Side-chain replacements in a nanobody directed at a bacterial sortase

The target was a bacterial protein annotated as a sortase, possibly a single domain of it. The site addressed by the nanobody combined helical and strand residues with an adjoining loop, offering both nonpolar and charged side chains. All structures and binding effects described here were computed, and none was measured.

Target sequence: MILYHGSNVEVRRPKLLKKQRQLDFGAGFYTTSDLNQAVRWAKRTSWRLGEPNSVVSVYELRDDQILDLRTLRFKIPDQGWLRFIVANRKGLPILDSWDLIIGPVANDLTASVIDLFLDGMYDEDEAIRRLLPQKLKDQITFKTNTAIQLLEWKEAILCE

Starting nanobody sequence: EVQLLESGGGEVQPGGSLRLSCAASGFDFYYSHMSWYRQAPGKQREWVSVITLILQTSYAESVKGRFTISRDNAKNTLYLQMSSLRAEDTAVYYCAKIGGTRYEDIDYWGQGTLVTVKP

Predicted starting complex, target first:
Amino acid sequence: MILYHGSNVEVRRPKLLKKQRQLDFGAGFYTTSDLNQAVRWAKRTSWRLGEPNSVVSVYELRDDQILDLRTLRFKIPDQGWLRFIVANRKGLPILDSWDLIIGPVANDLTASVIDLFLDGMYDEDEAIRRLLPQKLKDQITFKTNTAIQLLEWKEAILCE
Amino acid sequence: EVQLLESGGGEVQPGGSLRLSCAASGFDFYYSHMSWYRQAPGKQREWVSVITLILQTSYAESVKGRFTISRDNAKNTLYLQMSSLRAEDTAVYYCAKIGGTRYEDIDYWGQGTLVTVKP
Repeated sequence: MILYHGSNVEVRRPKLLKKQRQLDFGAGFYTTSDLNQAVRWAKRTSWRLGEPNSVVSVYELRDDQILDLRTLRFKIPDQGWLRFIVANRKGLPILDSWDLIIGPVANDLTASVIDLFLDGMYDEDEAIRRLLPQKLKDQITFKTNTAIQLLEWKEAILCE
Repeated sequence: EVQLLESGGGEVQPGGSLRLSCAASGFDFYYSHMSWYRQAPGKQREWVSVITLILQTSYAESVKGRFTISRDNAKNTLYLQMSSLRAEDTAVYYCAKIGGTRYEDIDYWGQGTLVTVKP
């Protein structure tokens, strides 16, 4: 499969960073199968850092290599996905370790639903009812060096 | 103050069923990983089952297919449905809150409820 990583720089040799923002799938190297999602990530990163360039790094990950990885997969933004995101945002301990986490990426619309859930405006059933209709792209997060080493560099795309 | 109060233990015949409950208070049950342990007379406490905050479950091989862990977050209650009970299932059953990233990292224990399977 082809995977994309958006940043302010080309990432030819991805690494697990020592310091990392509290992200929806926790610490790791974040990719997506959707080029447009990676472009949005690159532009947001460049804007946040005050850097001039937005770059999408392109990798290949062979499907047969995934079989050897411990993988947590969320197919839809269901109860488990929502709880996992909230636990990671709150820095709560997560049982088991995975090499790879795959699931829907939150967008601006789902972020509003998640925020209202966290504020107590929705219960869990209400939040999920609002999340399930959303057509979300996949986020693929690499949690270990073993997993990251399977990424085969292809190219970089400089974004406008 | 954290409390874990087990109930539902008792005497049962082999092949019978029991449902254990654990009422939880004093912590954020909704975002907690919960577990059942048991201790037979003269033996070490052993892991039985776990249910994570994302509703993933796992079971000790000795109980797989016979026991079902579940939780009701609205009632702050953990359950263990036990069926096809055997003499070797006789033990004090403990509710446990996992506090770390490993199943054995237990923060809090309940007082236990006795299950006796009589021949």

In the starting model, the binder's first two complementarity-determining regions, CDR1 and CDR2, met the target helix bearing Arg83, while residues from all three CDRs met the target loop around Leu95. Each step made one replacement in the running best, initially the starting design.

L53Y appeared highly detrimental to predicted binding and was discarded. Leu53 in CDR2 had rested against the target's Arg83 and Ala87, with its backbone hydrogen-bonded to Arg83. The variant could not be placed reliably, but a long, rigid tyrosine may have been too bulky to lie so close to the helix.

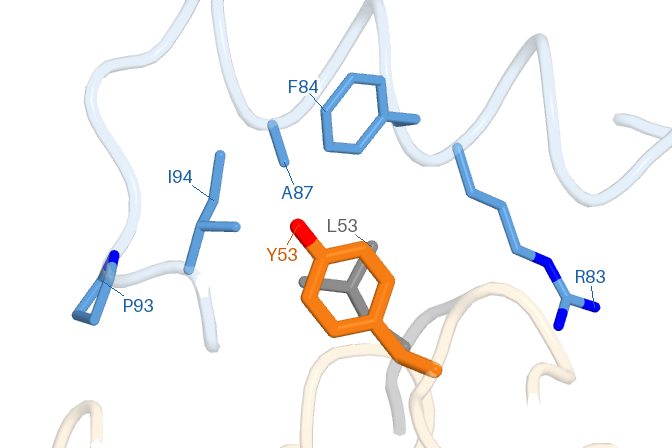
L53Y near target Arg83, Phe84 and Ala87, with the old side chain in gray, the new one in orange and target residues in blue. Throughout, dashed lines are the polar contacts of just the one model drawn; the text counts only contacts that most of the models share.

Carrying T101M, the binder was predicted to bind worse than the running best. Thr101 in CDR3 had lain against the target's Pro93. No dependable arrangement emerged for methionine, whose long, flexible chain perhaps suited the loop surface less well than the compact threonine, which stayed.

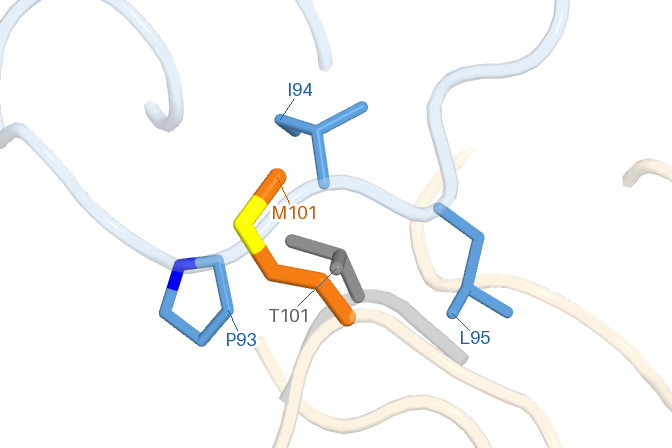
T101M beside target Pro93, Ile94 and Leu95.

The computed effect of H33V was that binding became much weaker, so histidine was retained. His33 in CDR1 had hydrogen-bonded to the backbone of target Pro93 and pressed against target Leu95. Valine's side chain cannot form such a bond, a plausible reason for the loss, although the variant's geometry remained uncertain.

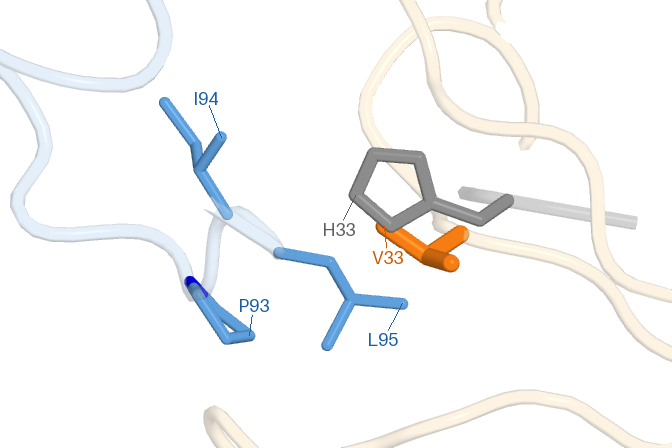
H33V with target Pro93, Ile94 and Leu95.

G100L appeared very harmful to modelled binding and was rejected. Gly100 in CDR3 had only grazed the target's Pro93 and Leu95, and the leucine variant yielded no trustworthy structure. Glycine may have mattered for the tight spacing or backbone conformations it permits.

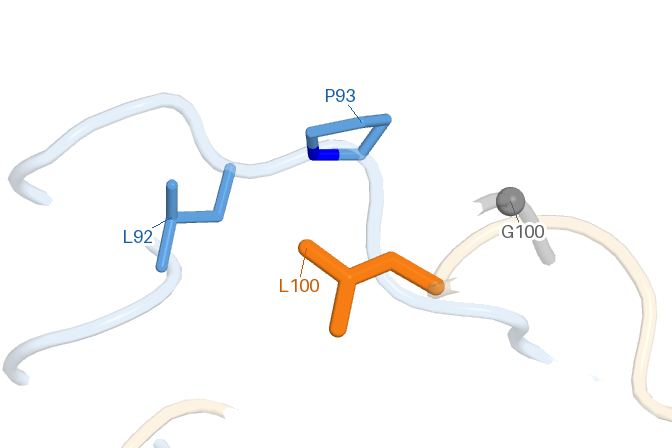
G100L near target Leu92 and Pro93.

With L53F, the binder was expected to bind less well than the running best, which stood. Phenylalanine's position was unresolved, leaving it unclear whether the leucine's contacts with target Arg83 and Ala87 survived. The penalty was smaller than with tyrosine, suggesting that an aromatic ring fitted poorly and that a hydroxyl compounded the problem.

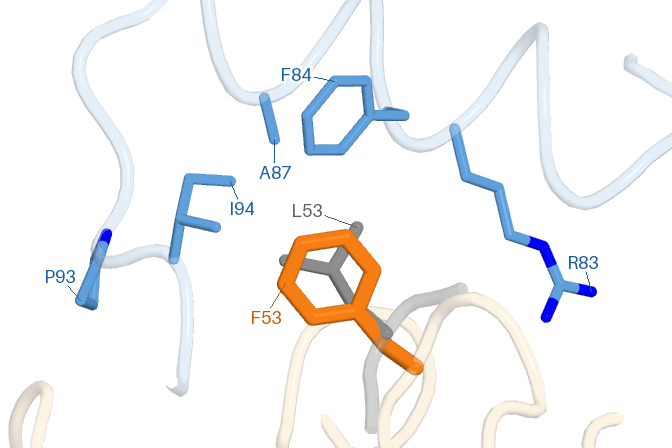
L53F beside target Arg83, Phe84 and Ala87.

The predicted effect of Y31L was a large weakening of binding, and it was dropped. Tyr31 in CDR1 had spanned the target's Val86, Lys90 and Leu92. Leucine preserved nonpolar character but presumably lacked the ring's reach and flat face, though no reliable model was available to confirm this.

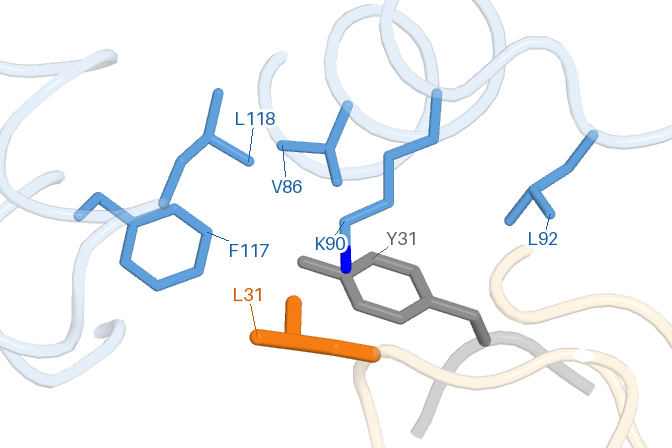
Y31L with target Val86, Lys90 and Leu92.

R102Y appeared strongly unfavorable for computed binding, so arginine remained. Arg102 in CDR3 had made only marginal contact with target Leu95, and the tyrosine variant had no well-defined placement. The contacts did not explain so large a loss.

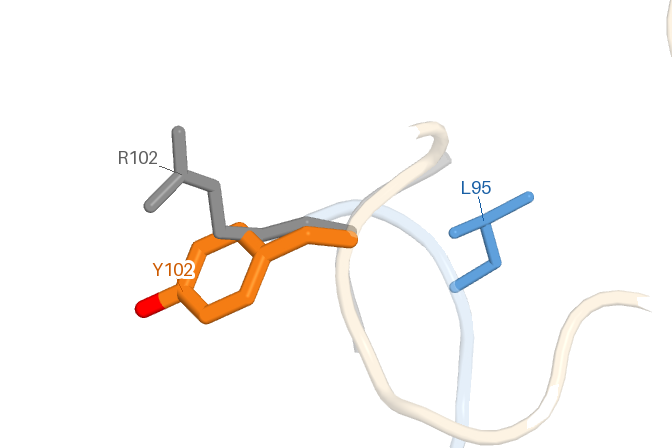
R102Y near target Leu95.

Carrying G100F, the binder was predicted to bind far worse than the running best and was set aside. The glycine had skimmed target Pro93 and Leu95, whereas phenylalanine could not be positioned with confidence. Similar losses with aliphatic and aromatic side chains supported the inference that this part of CDR3 needed smallness or backbone freedom.

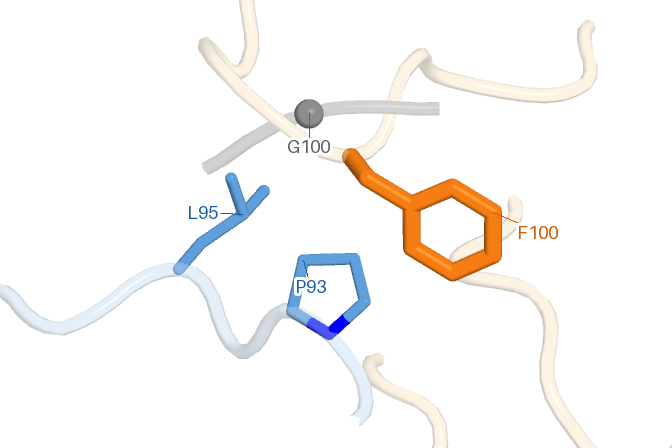
G100F beside target Pro93 and Leu95.

The expected effect of T101G was weaker binding, and threonine was again kept. Its firm contact with target Pro93 gave way to glancing contacts along the target loop from Pro93 to Asp96. Taken with the methionine result, this suggested that the position needed a side chain, but a compact one.

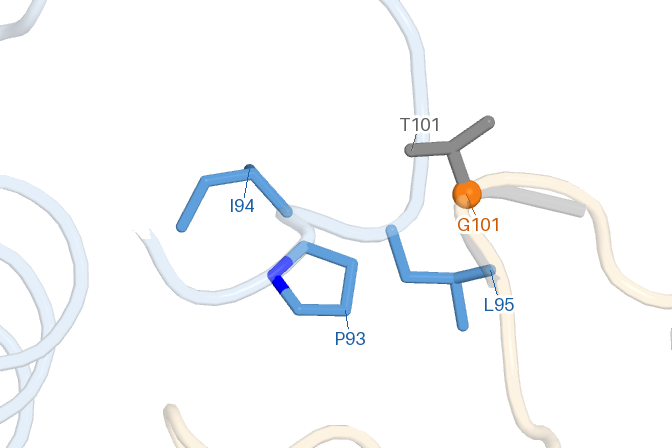
T101G with target Pro93, Ile94 and Leu95.

I54T appeared severely detrimental to predicted binding and was not adopted. Ile54 in CDR2 had nestled among the target's Leu72, Phe74, Gly80, Arg83 and Phe84, a largely hydrophobic patch where strand met helix. The variant's structure was uncertain, but threonine probably filled less of this space and brought a hydroxyl into surroundings ill suited to it.

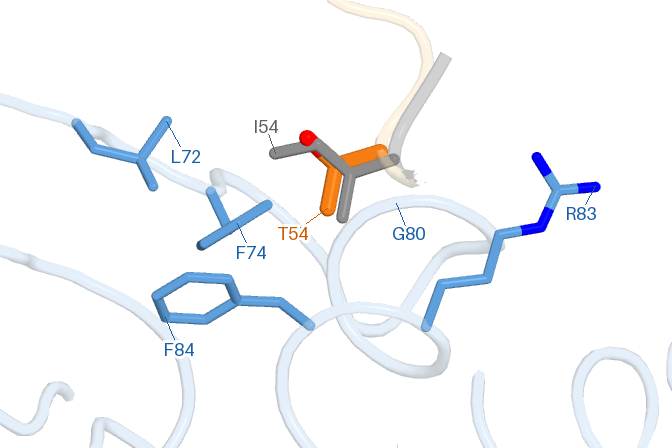
I54T among target Leu72, Phe74, Gly80, Arg83 and Phe84.

With V50F, the binder was modelled as binding worse than the running best, so valine stayed. Val50 in CDR2 had scarcely reached target Leu95, and phenylalanine made fuller contact with it. However, the hydrogen bond between binder Tyr103 and target Asp96 disappeared, suggesting that the added bulk disturbed a neighboring interaction worth more than the new packing.

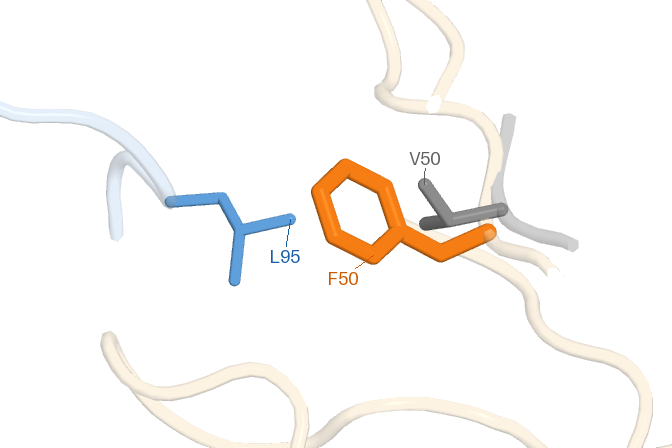
V50F beside target Leu95.

The predicted effect of Y103R was that binding became stronger, and this variant became the running best. Tyr103 in CDR3 had leaned on target Leu95 and Asp96 and hydrogen-bonded to the latter. Arginine kept the Leu95 contact and formed a salt bridge with Asp96, while binder Thr101 gained a backbone-to-backbone hydrogen bond with that same aspartate. Arginine probably suited the site because its aliphatic stem could lie against leucine while its positive tip paired with the carboxylate.

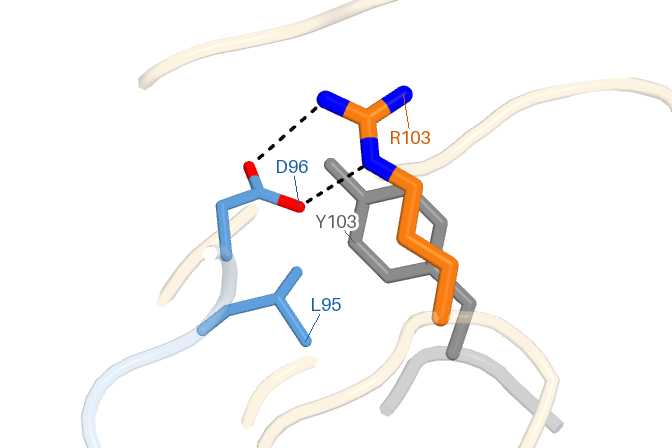
Y103R with target Leu95 and Asp96.

T52S appeared beneficial to modelled binding and was carried forward alongside Y103R. In CDR2, serine touched target Leu95 as threonine had, and the new contacts arose elsewhere, between binder Gln56 and the target's Leu72 and Trp98. Removing a methyl group may have let CDR2 settle differently against the target, making the benefit indirect.

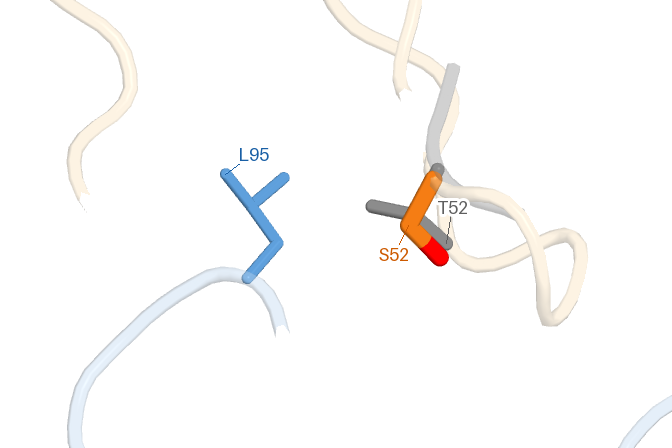
T52S beside target Leu95.

Carrying Y30E, the binder was predicted to bind much like the running best, which was therefore unchanged. Tyr30 in CDR1 had contacted target Arg83 and Glu124, hydrogen-bonding to the latter. Glutamate instead engaged Arg83 through a salt bridge and a backbone hydrogen bond, and binder Tyr31 exchanged its contact with target Lys90 for one with Arg83. Meanwhile, that arginine lost its hydrogen bond to the backbone of binder Leu53 and its contact with binder Leu55. The gains and losses seemingly cancelled.

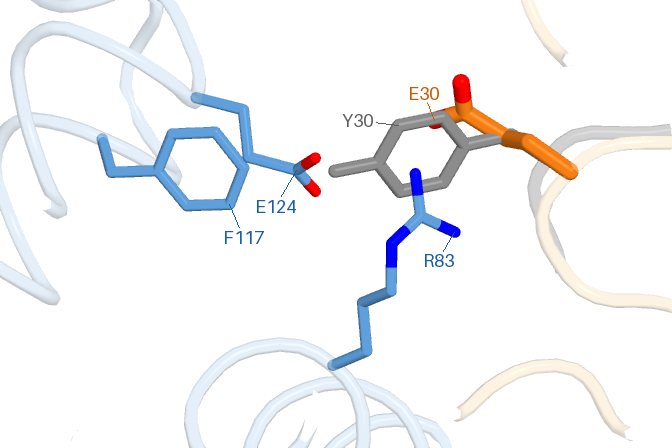
Y30E near target Arg83, Phe117 and Glu124.

The computed effect of Y30A was stronger binding, and the replacement was kept. Alanine gave up the tyrosine's packing against target Arg83 and Glu124 and its hydrogen bond to Glu124, but bonded to Arg83 through its backbone. Binder Tyr31 again traded target Lys90 for Arg83, while binder Leu55 and Gln56 lost contact with target Arg83 and Leu72, respectively. Unlike glutamate, alanine preserved the backbone bond from binder Leu53. A small side chain may thus have allowed the target arginine to engage the backbones of CDR1 and CDR2 together.

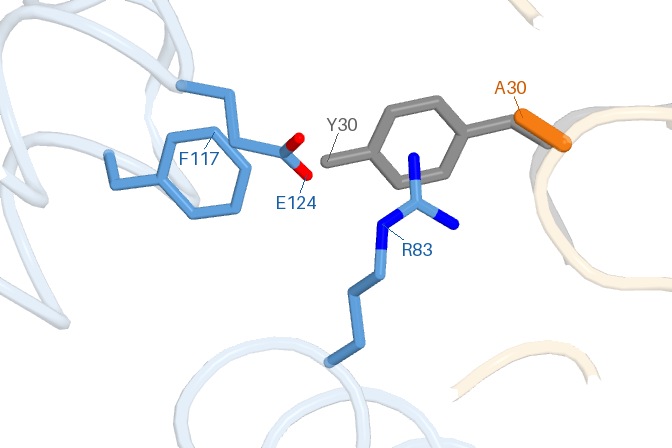
Y30A near target Arg83, Phe117 and Glu124.

The best design overall combined Y103R, T52S and Y30A. It was predicted to bind far better than the starting nanobody, and its interface was modelled with confidence.

Final nanobody sequence: EVQLLESGGGEVQPGGSLRLSCAASGFDFAYSHMSWYRQAPGKQREWVSVISLILQTSYAESVKGRFTISRDNAKNTLYLQMSSLRAEDTAVYYCAKIGGTRREDIDYWGQGTLVTVKP

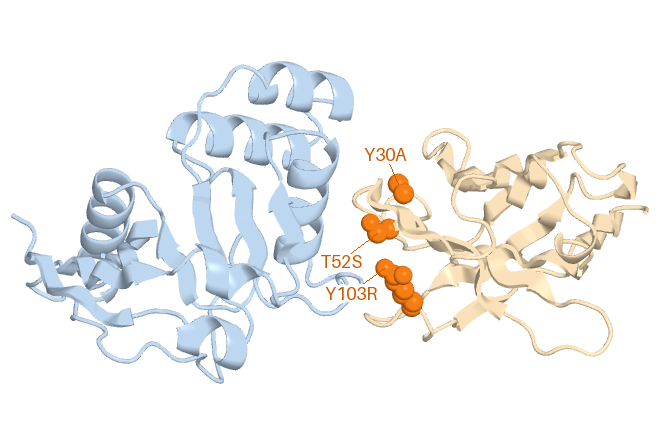
The whole final complex, with the target in pale blue, the binder in pale orange and the side chains changed by Y30A, T52S and Y103R as orange spheres.

Taken together, the predictions favored a binder that held both the helix and the loop. On the helical side, they favored a hydrophobic isoleucine at binder position 54 for the patch around target Phe74 and Phe84, an aliphatic leucine at 53, and a broad tyrosine ring at 31. A small alanine did best at binder position 30, where its backbone joined that of Leu53 in bonding to target Arg83. Along the loop, the preferred binder residues were a hydrogen-bonding histidine at 33, a small serine at 52, a compact threonine at 101 and a positive arginine at 103 opposite target Asp96. Binder Ile98, which was never varied, added to the packing around target Leu95.

The predictions disfavored aromatic rings at binder positions 50, 53 and 102, bulky replacements for Gly100, a polar threonine at 54, aliphatic substitutes for Tyr31 or His33, and either lengthening or removing the side chain at 101. In this series, matching a charge and trimming selected side chains served predicted binding better than adding hydrophobic bulk.